Scientist: The target is a bacterial sensory transduction regulator.

Target sequence: MDKNEVLEKLEVLGFDIEEVPDFGYIFKFEGLTLLYMPDDDEDFLRFAAPNVFDVTDENRAFVLEVVNETNLTIKYSKVCAYGEQVWVFYEYRMFGGELEDIIEHSLYLLRATVALFHRKVEGSDIEVNENYDEKGEES

Starting nanobody, numbered sequentially along the chain: EVQLVESGGGLVQTGGSLRLSCTASGSIDDFYVIGWYRQVPGTQYELVAGILFRVTIKYEDSVKGRFTISRDNAKNTLYLQMNSLKPEDTGMYYCAGKSLDEKDYSWGQGTQVTVSS

Modelled complex:
């Protein structure tokens, strides 16, 4: 699809779009800053929620466990440790269908995935050591 | 409100190197996007190299493999290492960035790079 089509639909949905030259477009959705990244492959729609959590040397192992657990639970979106940050990506290959519906789906899933990741980070009582007992016998 | 000050420009022969520096008066981490732009006489500004959200780096095609953008957070400084310089790299180089709580980009005053044949 053409990036101008995506931008037009985002504007119809009521978003204030800001261009970040050469990178993409940012907008606010329900407390998140989201990034629209036009793909060279016009068949793909790409959105991200950048920097939803900080990764440090102290928390890296824990964060990677939560990233993995979140990805095992969700569909369509993916959570990544990316540099010193956690990002959530939504990538969708267009084979037809209504662009506006797919955009709304992507925004909902990004918000839901960020919320799920945050709940797992904040509400996790599971110690990393408990998970390592089963893995660490041979390592 | 945050000021950006460039340095390191100059006259250099084709094939030479320069390192540009950009020092911020506030925290460089406040910019969700920051990069180097250039204006060749008679043209518009173009992105040379930029960093988005501190992790995503992009280069203009003509400088890939020759230029390297980097940050030193302890010194509050953004760098551009320019190697294998060509006459077409001649221009005024600006450091510019934007924070989420500002409406406009913050721009430095620029540093001249001149590459002689």
């Amino acid at each position: 699809m053409d990036k101008n089509e995506v931008l037009e639909k985002l504007e119809v949905l009521g978003f204030d779009i800001e261009e970040v030259p050469d990178f993409g477009y940012i907008f606010k959705f329900e407390g998140l800053t989201l990034l629209y990244m036009p793909d060279d492959d016009e068949d793909f729609l790409r959105f991200a929620a950048p920097n939803v959590f900080d990764v440090t040397d102290e928390n890296r192992a824990f964060v990677l466990e939560v990233v993995n657990e979140t990805n095992l639970t969700i569909k369509y979106s993916k959570v990544c440790a990316y540099g010193e940050q956690v990002w959530v990506f939504y990538e969708y290959r267009m084979f037809g269908g209504e662009l506006e519906d797919i955009i709304e789906h992507s925004l909902y899933l990004l918000r839901a995935t960020v919320a799920l990741f945050h709940r797992k980070v904040e509400g996790s009582d599971i110690e990393v050591n408990e998970n390592y007992d089963e893995k660490g016998e041979e390592s | 409100e945050v000021q950006l000050v460039e340095s390191g420009g100059g006259l250099v022969q084709t094939g030479g190197s320069l390192r540009l520096s950009c020092t911020a008066s506030g925290s460089i981490d406040d910019f969700y996007v920051i990069g180097w732009y250039r204006q060749v006489p008679g043209t518009q500004y173009e992105l040379v190299a930029g960093i988005l959200f501190r992790v995503t780096i992009k280069y203009e095609d003509s400088v890939k493999g020759r230029f390297t953008i980097s940050r030193d957070n302890a010194k509050n400084t953004l760098y551009l290492q320019m190697n294998s310089l060509k006459p077409e790299d001649t221009g005024m180089y600006y450091c510019a960035g934007k924070s989420l709580d500002e409406k406009d980009y913050s721009w430095g005053q620029g540093t001249q790079v001149t590459v002689s044949s």

All structures and outcomes here come from computation, and none has been tested experimentally.

What is T56S+K58P predicted to do to binding?

Colleague: Predicted binding weakens, so the starting design remains the current lead. In the binder's CDR2, Thr56 packs against target Phe23 and hydrogen-bonds to Tyr82, while Lys58 lies against Asp22 and Phe23 and hydrogen-bonds to the Asp22 backbone. The variant cannot be placed confidently. Serine lacks a methyl group, and proline restricts the backbone and donates no hydrogen bond, so either could be responsible.

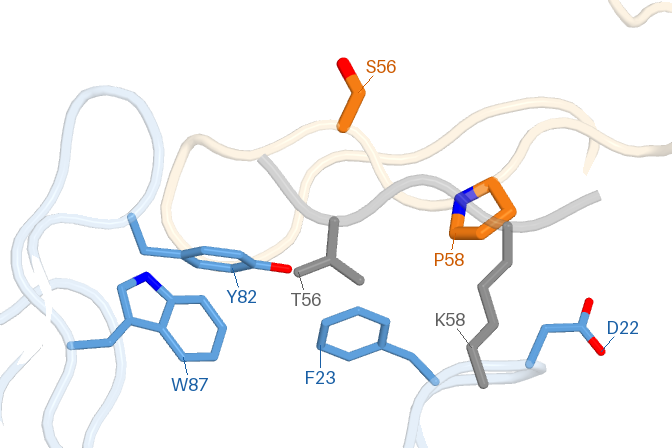
T56S+K58P near target Asp22, Phe23, Tyr82 and Trp87, with old side chains gray, new ones orange and target residues blue. In every panel, a dashed line is a polar contact in that particular model; the text counts only contacts that most of the models share.

Scientist: True or false: Y32F would outperform the current lead in the predictions.

Colleague: True, and it becomes the lead. Tyr32, in CDR1, hydrogen-bonds to target Glu18 and rests on Val20 and Ile26. Phenylalanine gives up that bond but keeps the packing. Perhaps a nonpolar ring better suits these greasy strand residues, though no new contact explains the gain.

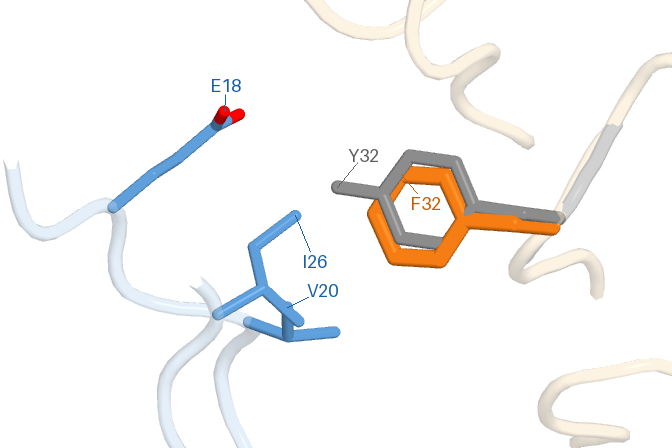
Y32F beside target Glu18, Val20 and Ile26.

Scientist: Is L52F+V55M expected to bind more tightly than the lead?

Colleague: No, predicted binding is far weaker. In CDR2, Leu52 sits against target Phe23, and Val55 against Tyr82, Gln85 and Trp87. With both enlarged, no reliable pose emerges. Crowding is plausible, but I cannot say at which position.

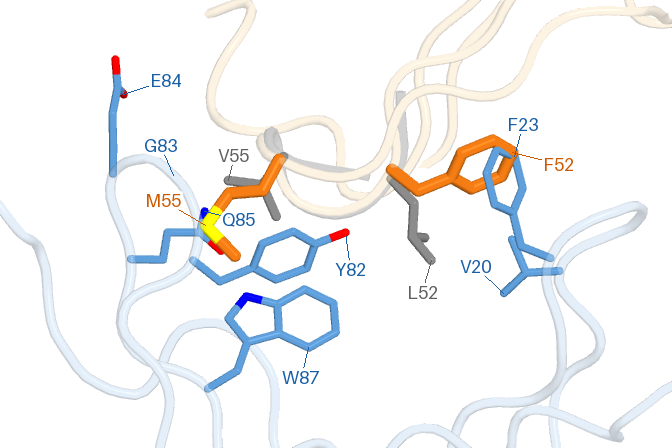
L52F+V55M laid onto the earlier design's pose, near target Phe23, Tyr82, Gln85 and Trp87.

Scientist: Say we introduce V55A+Y105W. Predicted gain, loss, or no real change?

Colleague: No real change, so the lead stays. Ala55 still meets target Tyr82 and Trp87, though it loses Gln85. In CDR3, position 105 only grazes target Val20 and Pro21 with either ring. Position 55 apparently tolerates a smaller side chain.

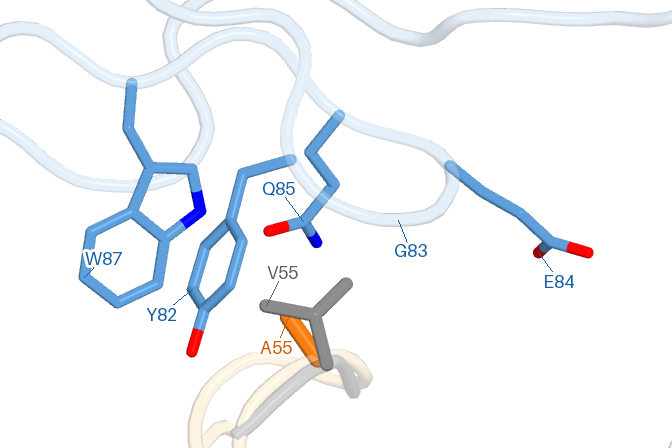
V55A near target Tyr82, Gln85 and Trp87.

Scientist: How does V33W+L52G affect modelled binding?

Colleague: It becomes much weaker. Val33, in CDR1, nestles against target Val20 and Phe23, and Leu52 also touches Phe23. The variant has no dependable placement. Tryptophan may be too bulky while glycine leaves a hollow, and either could spoil the fit around that ring.

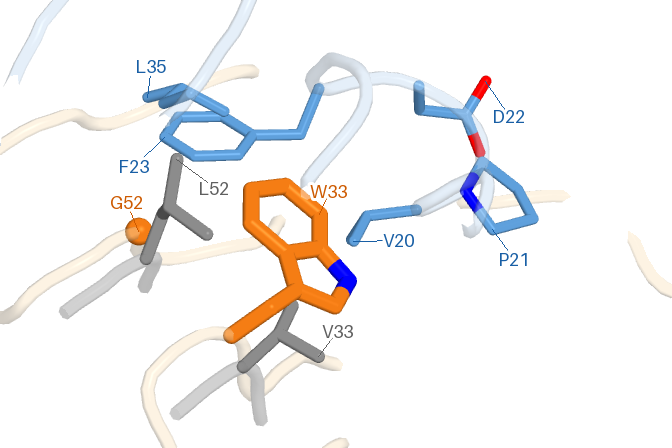
V33W+L52G near target Val20, Phe23 and Leu35.

Scientist: True or false: R54G+V55S is predicted to beat the lead.

Colleague: False, they roughly tie, and the lead is kept. The binder's Arg54, in CDR2, forms a salt bridge with the target's Asp54, whereas glycine merely brushes Gln85. Ser55 stays against target Tyr82 and Trp87 and adds hydrogen bonds to Gln85 and the Tyr82 backbone. Those bonds may offset the lost bridge, or the bridge may matter little.

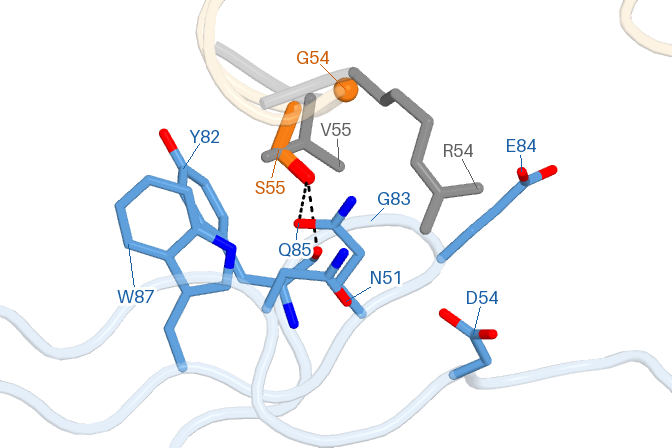
R54G+V55S near target Asp54, Tyr82, Gln85 and Trp87.

Scientist: Does D104Y tighten predicted binding?

Colleague: No, it is essentially unchanged, and the change is not kept. Neither aspartate nor tyrosine at this CDR3 position makes lasting contact with the target, so the added ring seems to have nothing to pack against.

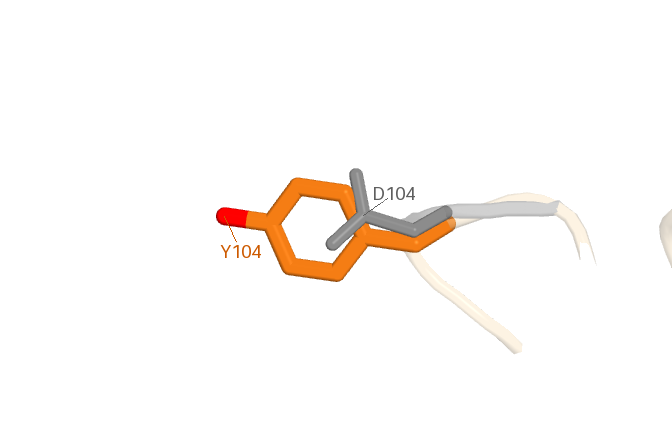
D104Y, with no target residue close enough to be drawn.

Scientist: Suppose we make K98L. Gain, loss, or no real change in computed binding?

Colleague: A large loss. Lys98, in CDR3, lies against target Glu18 and forms a salt bridge with it. Leucine cannot pair with that negative charge, and the binder's position becomes uncertain. As the only change here, it suggests that this charge pair anchors the interface.

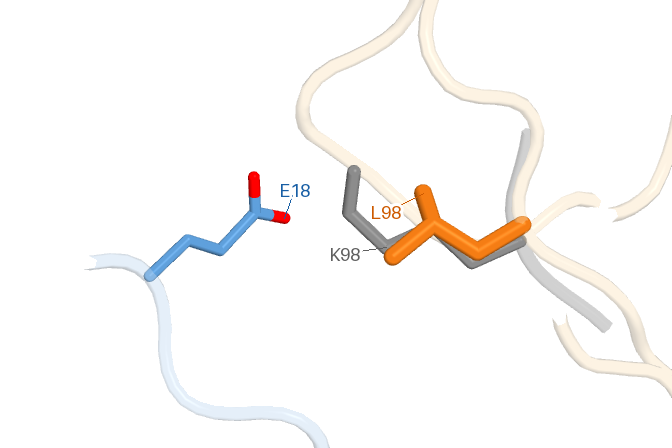
K98L beside target Glu18.

Scientist: What consequence is I51F+K58S predicted to have?

Colleague: Essentially none, so the lead stands. Position 51, in CDR2, hardly reaches target Phe23 before or after. Ser58 loses lysine's hydrogen bond to the Asp22 backbone but still packs on Phe23, and the binder's Thr56 gains contact with that ring. The bond therefore looks dispensable, at least in this combination.

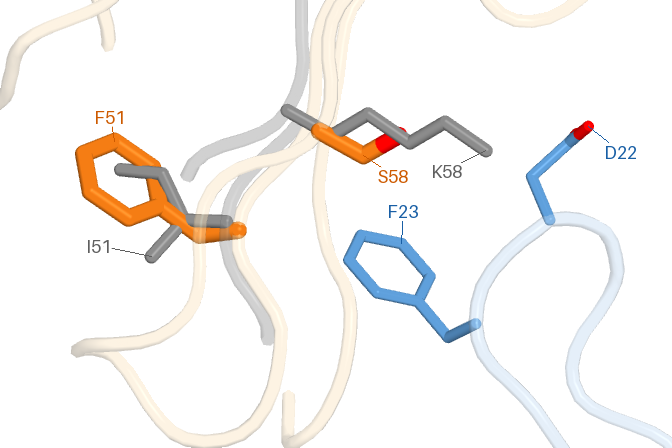
I51F+K58S near target Asp22 and Phe23.

Scientist: True or false: F53H would come out ahead in predicted binding.

Colleague: False, it falls far behind. Phe53, in CDR2, packs against target Pro50 and Trp87, and a backbone hydrogen bond links it to Gln85. With histidine, no convincing pose is found. A smaller, more polar ring probably serves this hydrophobic patch poorly.

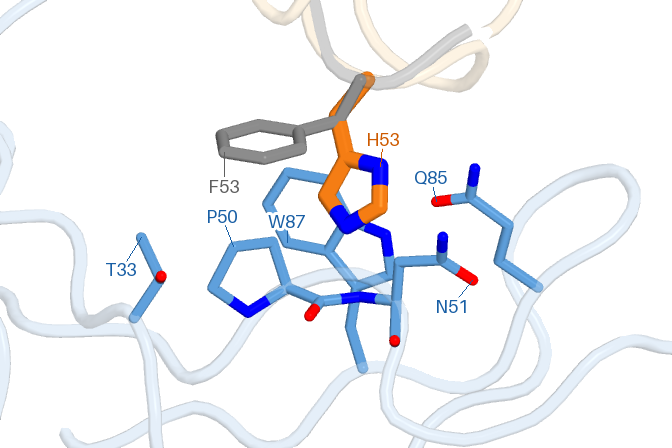
F53H laid onto the earlier design's pose, near target Pro50, Gln85 and Trp87.

Scientist: Would L52Y+Y105T be expected to bind more tightly?

Colleague: No, the prediction is much weaker binding. Leu52 presses on target Phe23, while Tyr105 only skims Val20 and Pro21, and the variant has no trustworthy pose. I suspect the bulky tyrosine at the more closely packed position 52, but this pair does not isolate it.

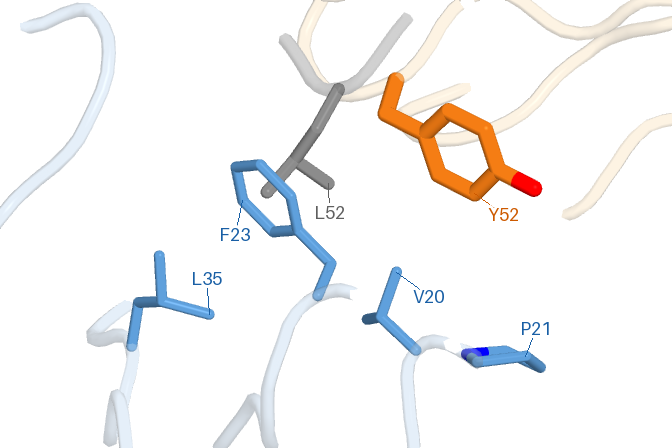
L52Y near target Val20, Pro21, Phe23 and Leu35.

Scientist: Say we try K58R+Y105M. Predicted gain, loss, or no real change?

Colleague: A heavy loss. The lead's Lys58 contacts target Phe23 and the Asp22 backbone, but the variant cannot be positioned reliably. Arginine keeps the charge, yet its broad tip might fit poorly where small serine is tolerated. Alternatively, position 105 may need a ring despite its faint contacts, since both designs without one fare badly.

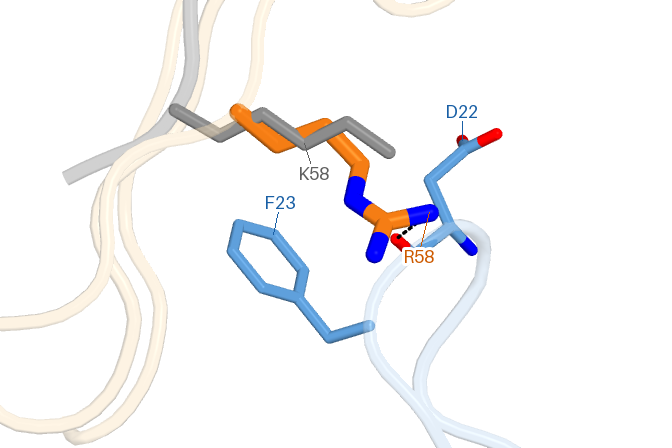
K58R beside target Asp22 and Phe23.

Scientist: What does L52I do to predicted binding?

Colleague: It weakens it greatly. Leucine's contact with target Phe23 gives way to an uncertain pose. Isoleucine is just as large and similarly hydrophobic but branches nearer the backbone, so shape seems to be what counts. That fits the poor showing of the designs with phenylalanine, glycine or tyrosine here.

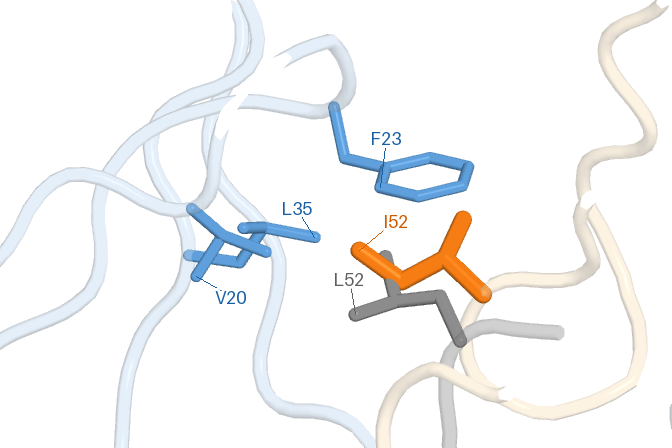
L52I near target Val20, Phe23 and Leu35.

Scientist: True or false: T56V+E102A is predicted to outperform the lead.

Colleague: True, and both changes join Y32F in the new lead. Thr56 offers a hydrogen bond to target Tyr82. Valine replaces the hydroxyl with a methyl and packs against Phe23, Tyr82 and Trp87. Position 102, in CDR3, has no stable target contact either way. Nonpolar packing among those rings is the likelier cause, although removing a negative charge near an acidic target could also help.

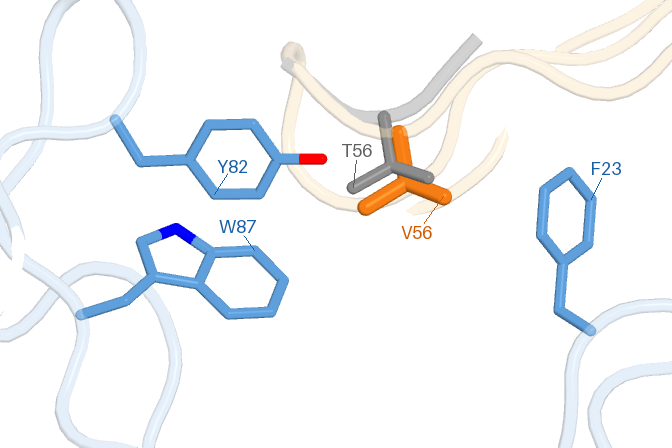
T56V among target Phe23, Tyr82 and Trp87.

Scientist: Is D29S+R54G expected to bind more tightly than that design?

Colleague: Yes, predicted binding is tighter, and both changes are kept. Position 29, in CDR1, makes no consistent target contact before or after. In the lead, the binder's Arg54 now only brushes target Asn51, Asp54, Glu84 and Gln85, and glycine just grazes Gln85. Meanwhile, the binder's Phe53 gains packing on target Leu35. Glycine may let the loop settle, but R54G only ties when paired earlier with V55S, so D29S or the intervening changes may contribute.

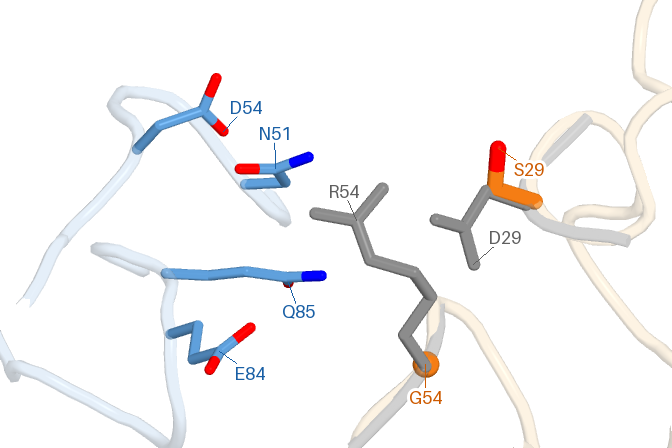
D29S+R54G, with target Asn51, Asp54, Glu84 and Gln85 drawn.

Scientist: Which design is best overall?

Colleague: The one carrying D29S+Y32F+R54G+T56V+E102A. It is predicted to bind far better than the start, though confidence in its modelled interface is only moderate.

Its sequence is: EVQLVESGGGLVQTGGSLRLSCTASGSISDFFVIGWYRQVPGTQYELVAGILFGVVIKYEDSVKGRFTISRDNAKNTLYLQMNSLKPEDTGMYYCAGKSLDAKDYSWGQGTQVTVSS

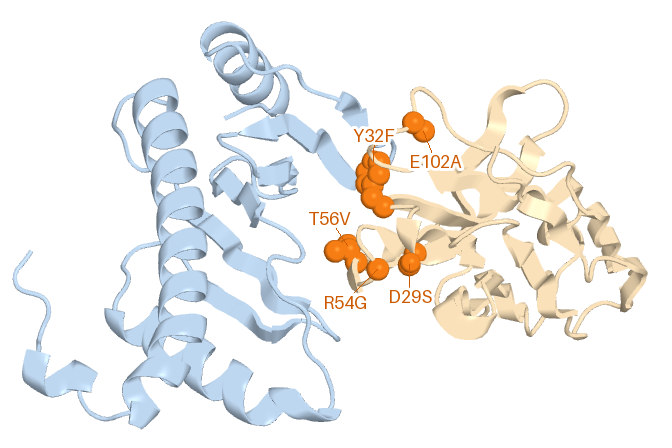
The whole final complex, with the target pale blue, the binder pale orange and side chains that differ from the start as orange spheres.

Scientist: So what does this target want from a binder?

Colleague: The predictions favor closely fitted nonpolar side chains with one charged anchor. Target Phe23 is surrounded by the binder's Val33, framework Leu47, Leu52, Val56 and Lys58, with leucine strongly preferred at 52. Phe32 covers target Val20 and Ile26, Phe53 spans Ile26, Leu35, Pro50 and Trp87, and Val55 and Val56 meet Tyr82 and Trp87. Lys98 supplies the positive partner for target Glu18.

Small side chains appear acceptable at binder positions 54, 55 and 58, and the side-chain hydrogen bonds from 32 and 56 seem expendable. The predictions argue against reshaping Leu52, putting histidine at 53 or swapping Lys98 for a nonpolar residue. Less certainly, because these changes come in pairs, they also disfavor bulk at 33 or 55, proline or arginine at 58, and losing the ring at 105.